Mutating a nanobody against a halobacterial PRC-barrel protein

The target is a PRC-barrel domain containing protein from Halobacteria, and the sequence used may be one domain of it.

Target sequence: MADDTTVTESDQGKQVKNADGETVGRVIEVKNNRAHVEPDPDLTDTIRSKLGWGGSDEEDTYRLDSSHIDTVTGDEIRLDR

Starting nanobody (VHH) sequence: QVQLQESGGGLVQAGGSLRLSCAASGSVSSYVGMGWYRQAPGKQRELVAHSIDGYPLIYADSVKGRFTISRDNAKNTVYLQMNSLKPEDTAVYYCNAFARDYSGRLPEYWGQGTQVTVSS

Co-folded model of the target and the binder:
Amino acid sequence: MADDTTVTESDQGKQVKNADGETVGRVIEVKNNRAHVEPDPDLTDTIRSKLGWGGSDEEDTYRLDSSHIDTVTGDEIRLDR
Amino acid sequence: QVQLQESGGGLVQAGGSLRLSCAASGSVSSYVGMGWYRQAPGKQRELVAHSIDGYPLIYADSVKGRFTISRDNAKNTVYLQMNSLKPEDTAVYYCNAFARDYSGRLPEYWGQGTQVTVSS
Repeated sequence: MADDTTVTESDQGKQVKNADGETVGRVIEVKNNRAHVEPDPDLTDTIRSKLGWGGSDEEDTYRLDSSHIDTVTGDEIRLDR
Repeated sequence: QVQLQESGGGLVQAGGSLRLSCAASGSVSSYVGMGWYRQAPGKQRELVAHSIDGYPLIYADSVKGRFTISRDNAKNTVYLQMNSLKPEDTAVYYCNAFARDYSGRLPEYWGQGTQVTVSS
């Protein structure tokens, strides 16, 4: 309850959802209480081709900014936006 | 389906500031990403800044440290705070959005653009 925005290794595999409940990624690894996220497949084309971000599969993951985490539940990480 | 309405453009002297706004309307399940592009005369449209939910903010190198993108989810609105404006920032600024529709597609939408002119 008190640290419901803290990410730990037990959160690996969780979906990351925006405030509207849209899945935007999945946690593939947690290091130093920071989630590394793989983009949702539906967003990959937009991120890679249109915005020039996340180039290859090895470069697709990114470190989630924990300041945008609203809650961490047993099933998901919910963002504030 | 989705309409994007830009506002806040205008004429400003170099060193000045402007804040652009873009309000989205339409029946969608989520506005997943919203951002800004610009196009100066004789040049290709270029990304200025973009905010996609769950991703780091994206800025063109030429605006880093001067421009700040932000969003108000309750209003489905994206903002661009432009500080320390330079004549080379003169362009039409276009709002861009990716919104999940209820058929499960993620179409891209563009606004009509708002003119920003920076005088020296």

The site combines a hydrophobic patch (target P39, L43, I47, L51, W53 and Y62) with polar and charged residues, including N18, D20, E22, D42, K50 and R81. Both chains are numbered sequentially, without an antibody numbering scheme. All structures are computed, and every statement about binding is a prediction from a modeled interface, not a measurement. Each design is built on and compared with the working design, the best so far, which is initially the starting nanobody.

For the variant with S30K in CDR1 and Y55F in CDR2, we would expect binding to be much weaker than the working design's. Binder S30 hydrogen-bonds to target N18 and D20, while Y55 lies in the hydrophobic patch and hydrogen-bonds to the backbone of target V24. Both hydroxyls are removed, but the variant cannot be placed reliably, so neither loss can be singled out.

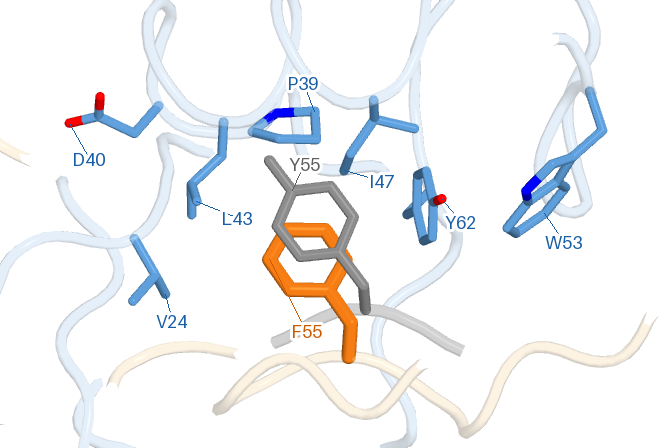
Y55F beside target V24, P39, I47 and Y62, with the old side chain in gray, the new one in orange and target residues in blue. The close-ups each come from a single predicted structure, whose polar contacts are dashed; only those that persist from model to model count as bonds in the text.

Against the working design, the CDR2 variant I52F/D53I loses heavily on predicted affinity. Binder I52 rests on target I47 and L51, and D53 hydrogen-bonds to target N18. No dependable pose emerges. Phenylalanine may be too bulky here, and isoleucine cannot supply the hydrogen bond.

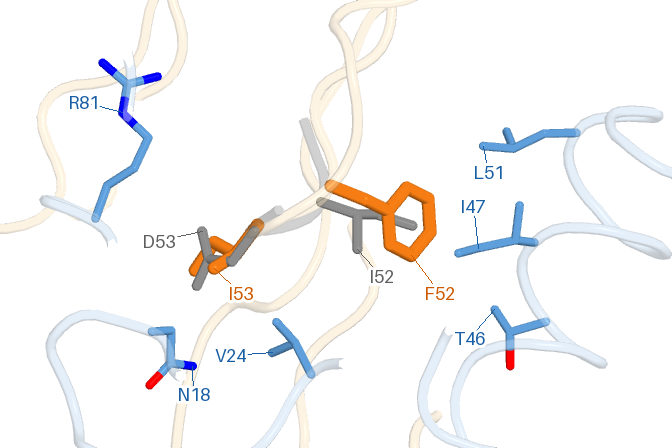
I52F and D53I with target N18, I47, L51 and R81.

The prediction for I52R, G54H, Y55R and P56K together is that binding is sharply down. This CDR2 stretch covers target I47, L51, W53 and Y62, with a backbone hydrogen bond from binder G54 to Y62. The variant's placement is uncertain, but three new positive charges are plausibly a poor match for so nonpolar a surface.

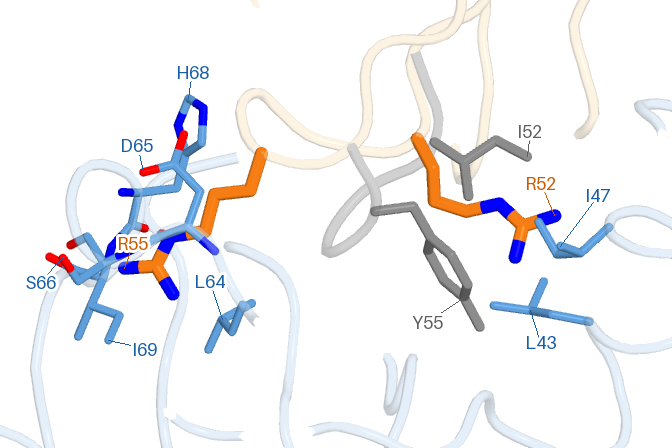
I52R and Y55R, overlaid on the earlier pose, with target L43, I47, L64 and D65.

Modeling the CDR1 pair S30Y/Y31L against the target places it below the working design. Binder Y31 only grazes target D20, so the more obvious change is a large ring replacing the small serine that bonds to N18 and D20. Without a trustworthy pose, the cause remains open.

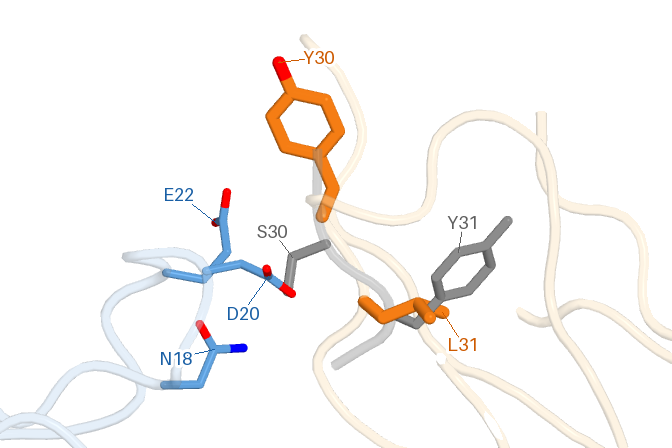
S30Y and Y31L with target N18, D20 and E22.

The complex bearing V32F is predicted to be much looser than the working design's. In CDR1, binder V32 sits against target E22 and L43. The variant finds no convincing fit, and since this is the only mutation, the position probably lacks room for an aromatic ring.

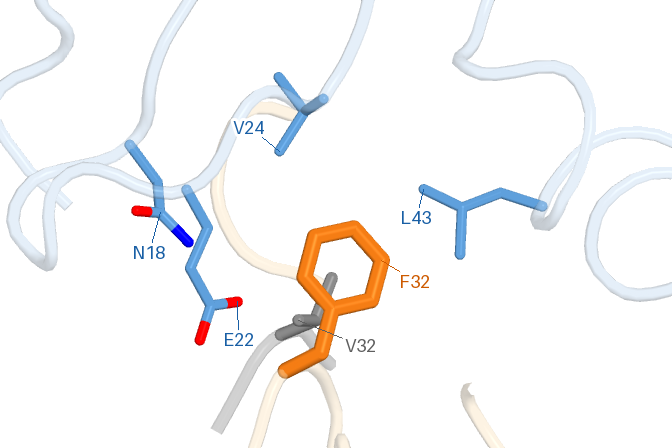
V32F with target N18, E22, V24 and L43.

For S30K alone, we would expect far weaker binding than the working design's. Lysine might seem suited to the acidic target residues D20 and E22, yet no reliable pose results. In this sequence context, the added charge apparently does not make up for losing serine's short hydrogen bonds.

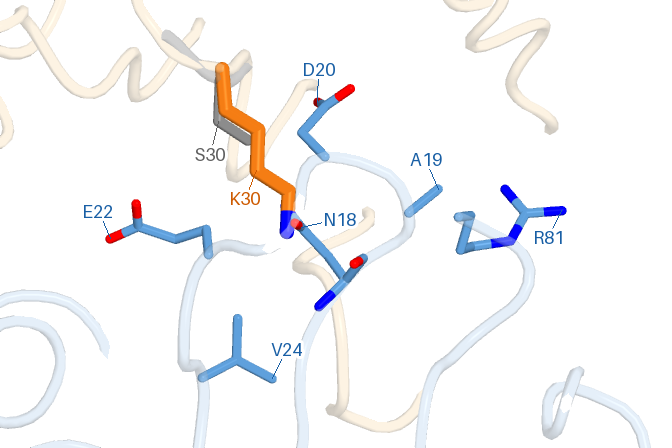
S30K, overlaid on the earlier pose, with target N18, D20 and E22.

Against the working design, the variant with Y31R, D53K, G54S and Y55F loses by a wide margin on predicted affinity. Lysine replaces the aspartate that bonds to target N18, putting positive charge near target R81, and serine restricts the backbone that bonds to target Y62. Either could matter, but the pose is unresolved and the four effects cannot be separated.

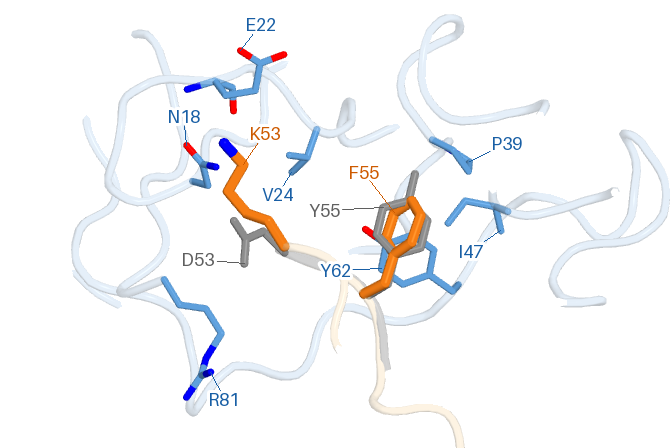
D53K and Y55F, overlaid on the earlier pose, with target N18, V24, Y62 and R81.

The call for S30K with D53I is that predicted binding is steeply down. Both binder side chains that hydrogen-bond to target N18 are replaced, and the model settles on no clear arrangement. S30K alone gives a large drop too, so this says little about D53I.

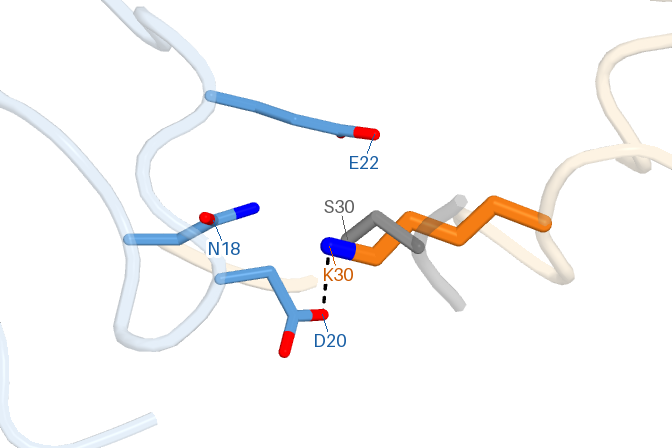
S30K with target N18, D20 and E22.

Modeling Y31F, V32I, Y55F and I58V together places the variant above the working design. Binder F31 still just brushes target D20, and I32 keeps L43 while losing E22. F55 gives up the V24 hydrogen bond and the L43 contact but stays on P39, I47, W53 and Y62. In CDR2, V58 keeps target L51 and loses W53. These sparser contacts do not explain the gain, though they show that the hydroxyl at 55 is dispensable here. All four mutations enter the working design.

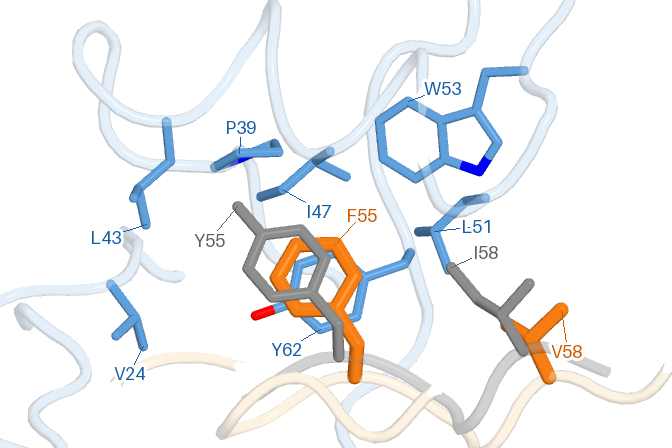
Y55F and I58V with target P39, I47, L51, W53 and Y62.

The complex bearing S29I and D53R is predicted to be far looser than the working design's. In CDR1, binder S29 hydrogen-bonds to target E22, whereas I29 makes no lasting contact. R53 gains a salt bridge to target D20 but loses the hydrogen bond to N18, and binder S30 loses its bonds to N18 and D20. The salt bridge and added F55 contacts with target V24 and L43 seem insufficient to offset the disrupted polar network.

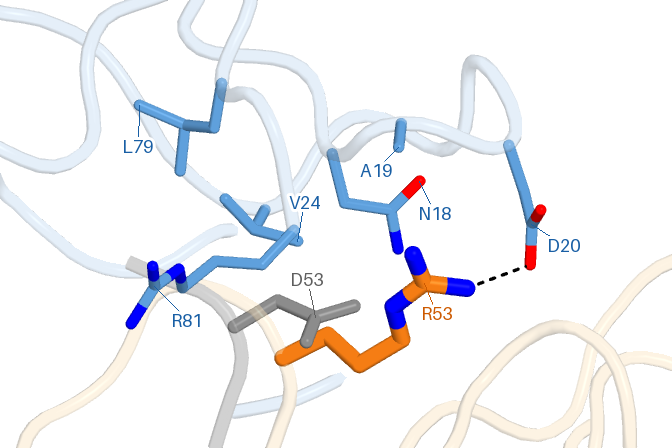
D53R with target N18, D20 and R81.

For H50D in CDR2 with R100Y in CDR3, we would expect much weaker binding than the working design's. Binder H50 has no stable target contact at this stage, but R100 forms salt bridges with target E22 and D42. The variant has no credible pose. Removing a positive charge and adding a negative one probably suits this largely acidic target poorly.

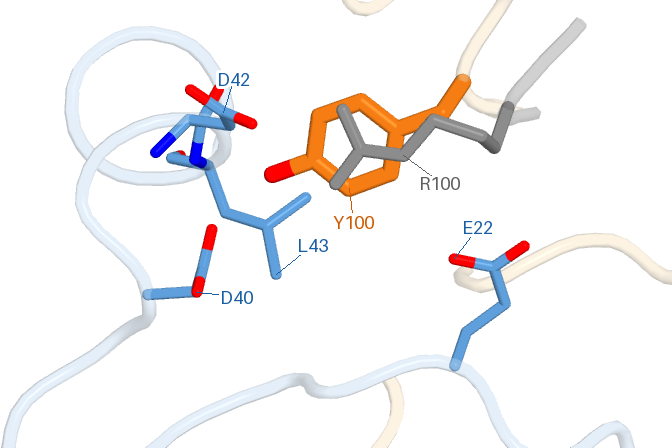
R100Y, overlaid on the earlier pose, with target E22, D40, D42 and L43.

Against the working design, the S30K/H50Y variant wins on predicted affinity. Binder K30 touches target D20 without serine's hydrogen bonds, and Y50 now lies against target K50, where an aromatic ring can accommodate the long lysine side chain. Binder framework Y37 gains a hydrogen bond to K50, G54 forms a backbone-to-backbone bond with target D65, and F55 reaches V24, while P56 leaves Y62. H50Y is a tempting explanation given the earlier S30K results, but it is not tested alone and the background has changed. Both mutations are carried forward.

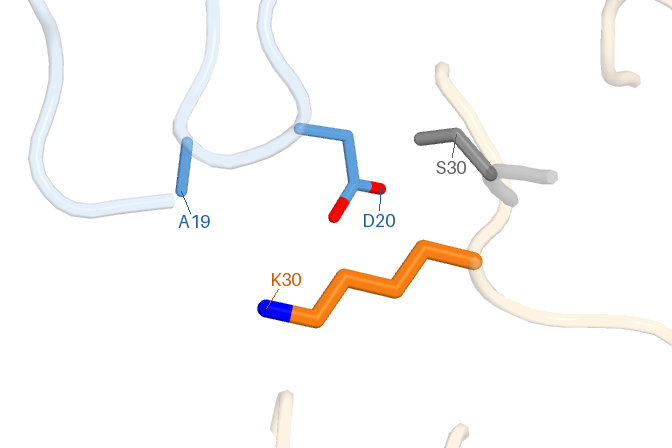
S30K with target A19 and D20, the earlier binder overlaid on the new pose.

The prediction for Y50D with I52E is that binding is far down. Binder Y50 and I52 both contact target K50, and I52 also covers I47 and L51. Acids could in principle pair with the lysine, but no well-defined complex forms in the model. Burying carboxylates against the neighboring hydrophobic residues is probably too costly.

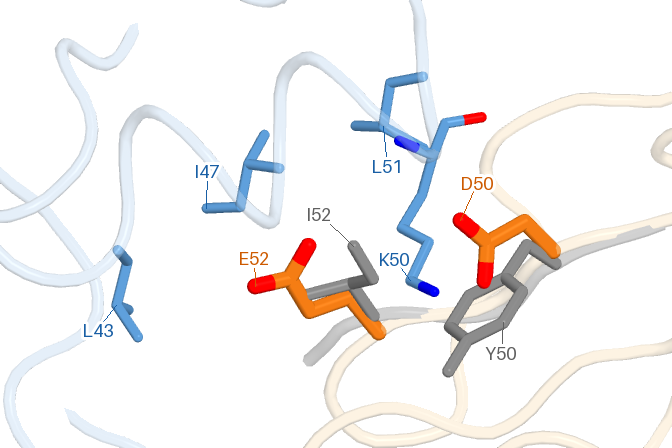
Y50D and I52E, overlaid on the earlier pose, with target I47, K50 and L51.

Modeling I32V, Y50H, F55Y and F98D places the variant far below the working design. Three mutations restore starting residues, and the fourth puts a charge in CDR3 where binder F98 rests on target T46. The pose is uncertain, and the loss could come from the aspartate, the reversions or both.

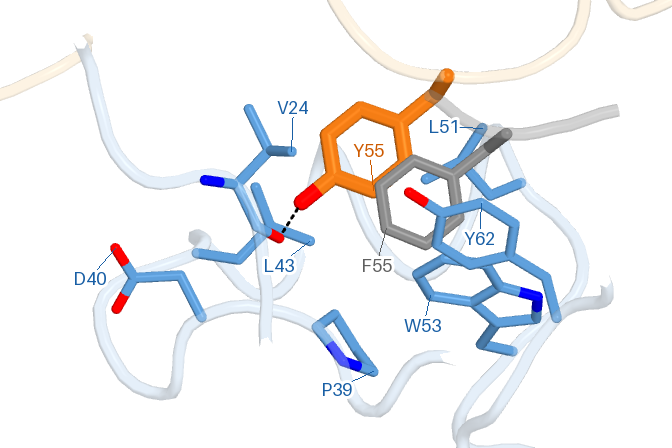
F55Y with target V24, P39, L43, L51 and Y62.

The complex bearing S51I in CDR2 is predicted to be looser than the working design's. Binder S51 has only marginal contact with target R81, and I51 has no persistent contact. Nearby, G54 loses its backbone bond to target D65, and F55 loses V24 and V37. The branched side chain probably acts indirectly by shifting the loop.

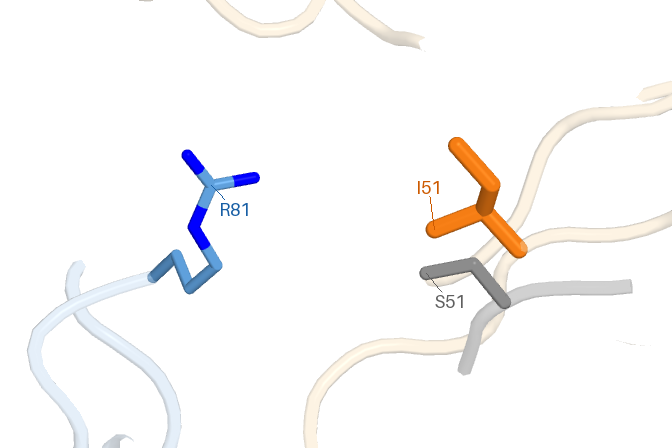
S51I with target R81.

For F98M, we would expect binding to be much weaker than the working design's. Methionine keeps the hydrophobic character of the binder residue facing target T46, yet the variant cannot be positioned with confidence. The flat, rigid ring may matter, either as a contact surface or as a support for CDR3.

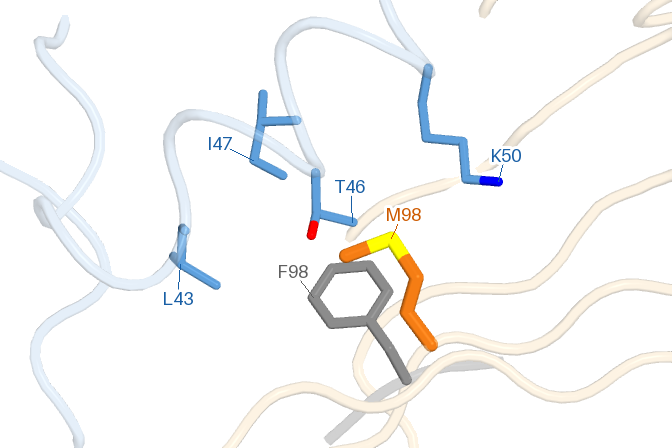
F98M with target L43, T46, I47 and K50.

Against the working design, the CDR3 variant L106I comes out ahead on predicted affinity. Binder L106 touches only target L43, whereas I106 meets D42, L43 and T46 along the helix. Binder framework L47 also gains contact with target K50. The two side chains are the same size, so isoleucine's branching probably fits the helix better. L106I joins the working design.

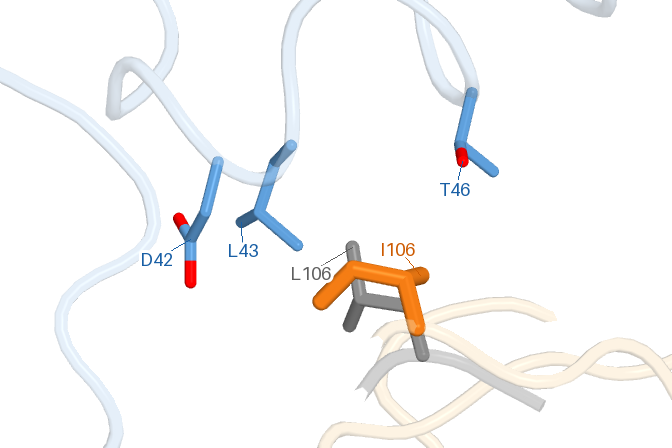
L106I with target D42, L43 and T46.

The call for R100I is that predicted binding is greatly reduced. Binder R100 forms salt bridges with target E22, D40 and D42 and hydrogen-bonds to the T23 backbone. I100 keeps only the contact with L43, and smaller shifts occur around target K50 and V37. This single mutation points to the arginine's charged, hydrogen-bonding tip as a major anchor.

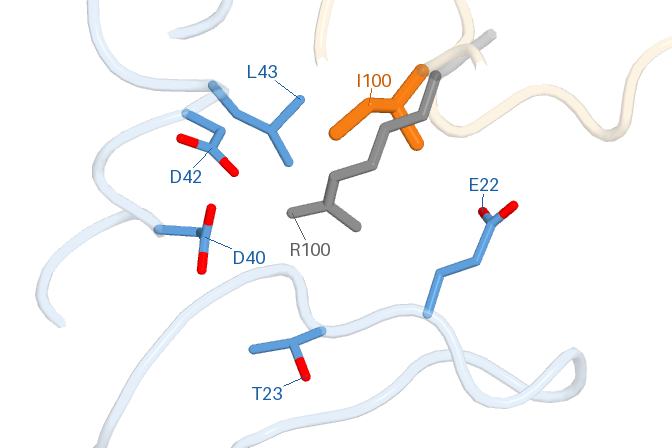
R100I with target E22, T23, D40, D42 and L43.

Modeling G104T places its expected binding about level with the working design's. In CDR3, binder G104 lies at the fringe of target D42, and T104 makes no consistent contact. The position appears peripheral, and the mutation is not retained.

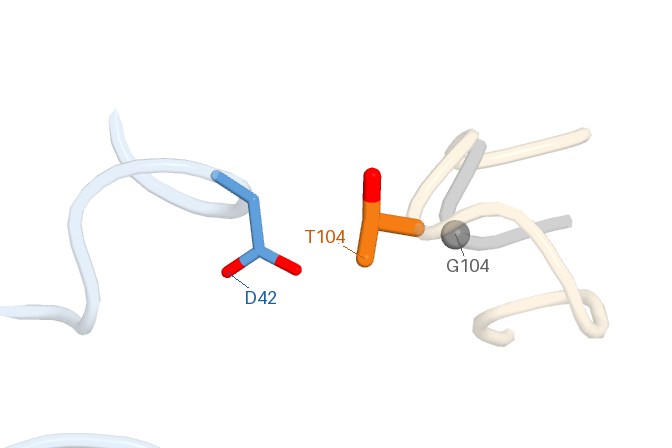
G104T with target D42.

The best design overall carries S30K, Y31F, V32I, H50Y, Y55F, I58V and L106I. Its modeled interface is confident, and it is predicted to bind far better than the starting nanobody.

Final sequence: QVQLQESGGGLVQAGGSLRLSCAASGSVSKFIGMGWYRQAPGKQRELVAYSIDGFPLVYADSVKGRFTISRDNAKNTVYLQMNSLKPEDTAVYYCNAFARDYSGRIPEYWGQGTQVTVSS

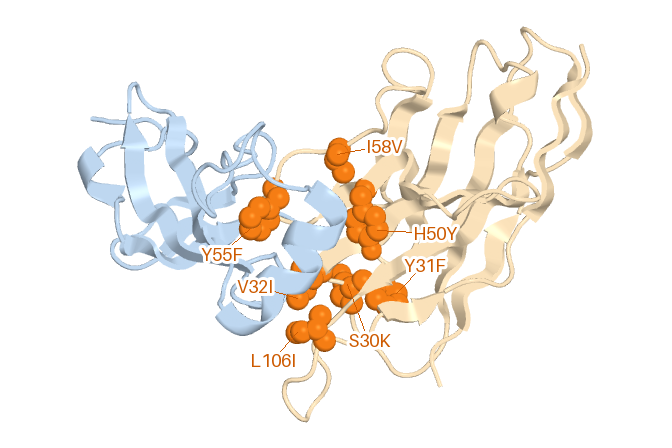
The final complex, with the target in pale blue, the binder in pale orange and side chains that differ from the start as orange spheres.

The predictions favor a binder that covers the target's hydrophobic patch with nonpolar side chains and meets the surrounding charges precisely. Binder F55 spans target V24, V37, P39, I47, L51 and Y62, supported by the aliphatic I52 and V58. Isoleucines at 32 and 106 and phenylalanine at 98 suit the helix around target L43 and T46. Arginine at 100 engages the acidic cluster of E22, D40 and D42. Target K50 is met by binder Y50, by hydrogen bonds from Y37 and N96, and by a salt bridge from E108. The favored CDR2 keeps a small serine at 51, D53 for target N18, and G54 for the backbone of D65.

The predictions disfavor an aromatic ring at 32, isoleucine at 51, methionine at 98 and loss of the arginine at 100. Designs with charged residues at 50, 52 or 55, or without D53, also fare poorly, although always alongside other mutations. Lysine at 30 depends on its context, so a nearby opposite charge on the target is not enough reason to add one to the binder.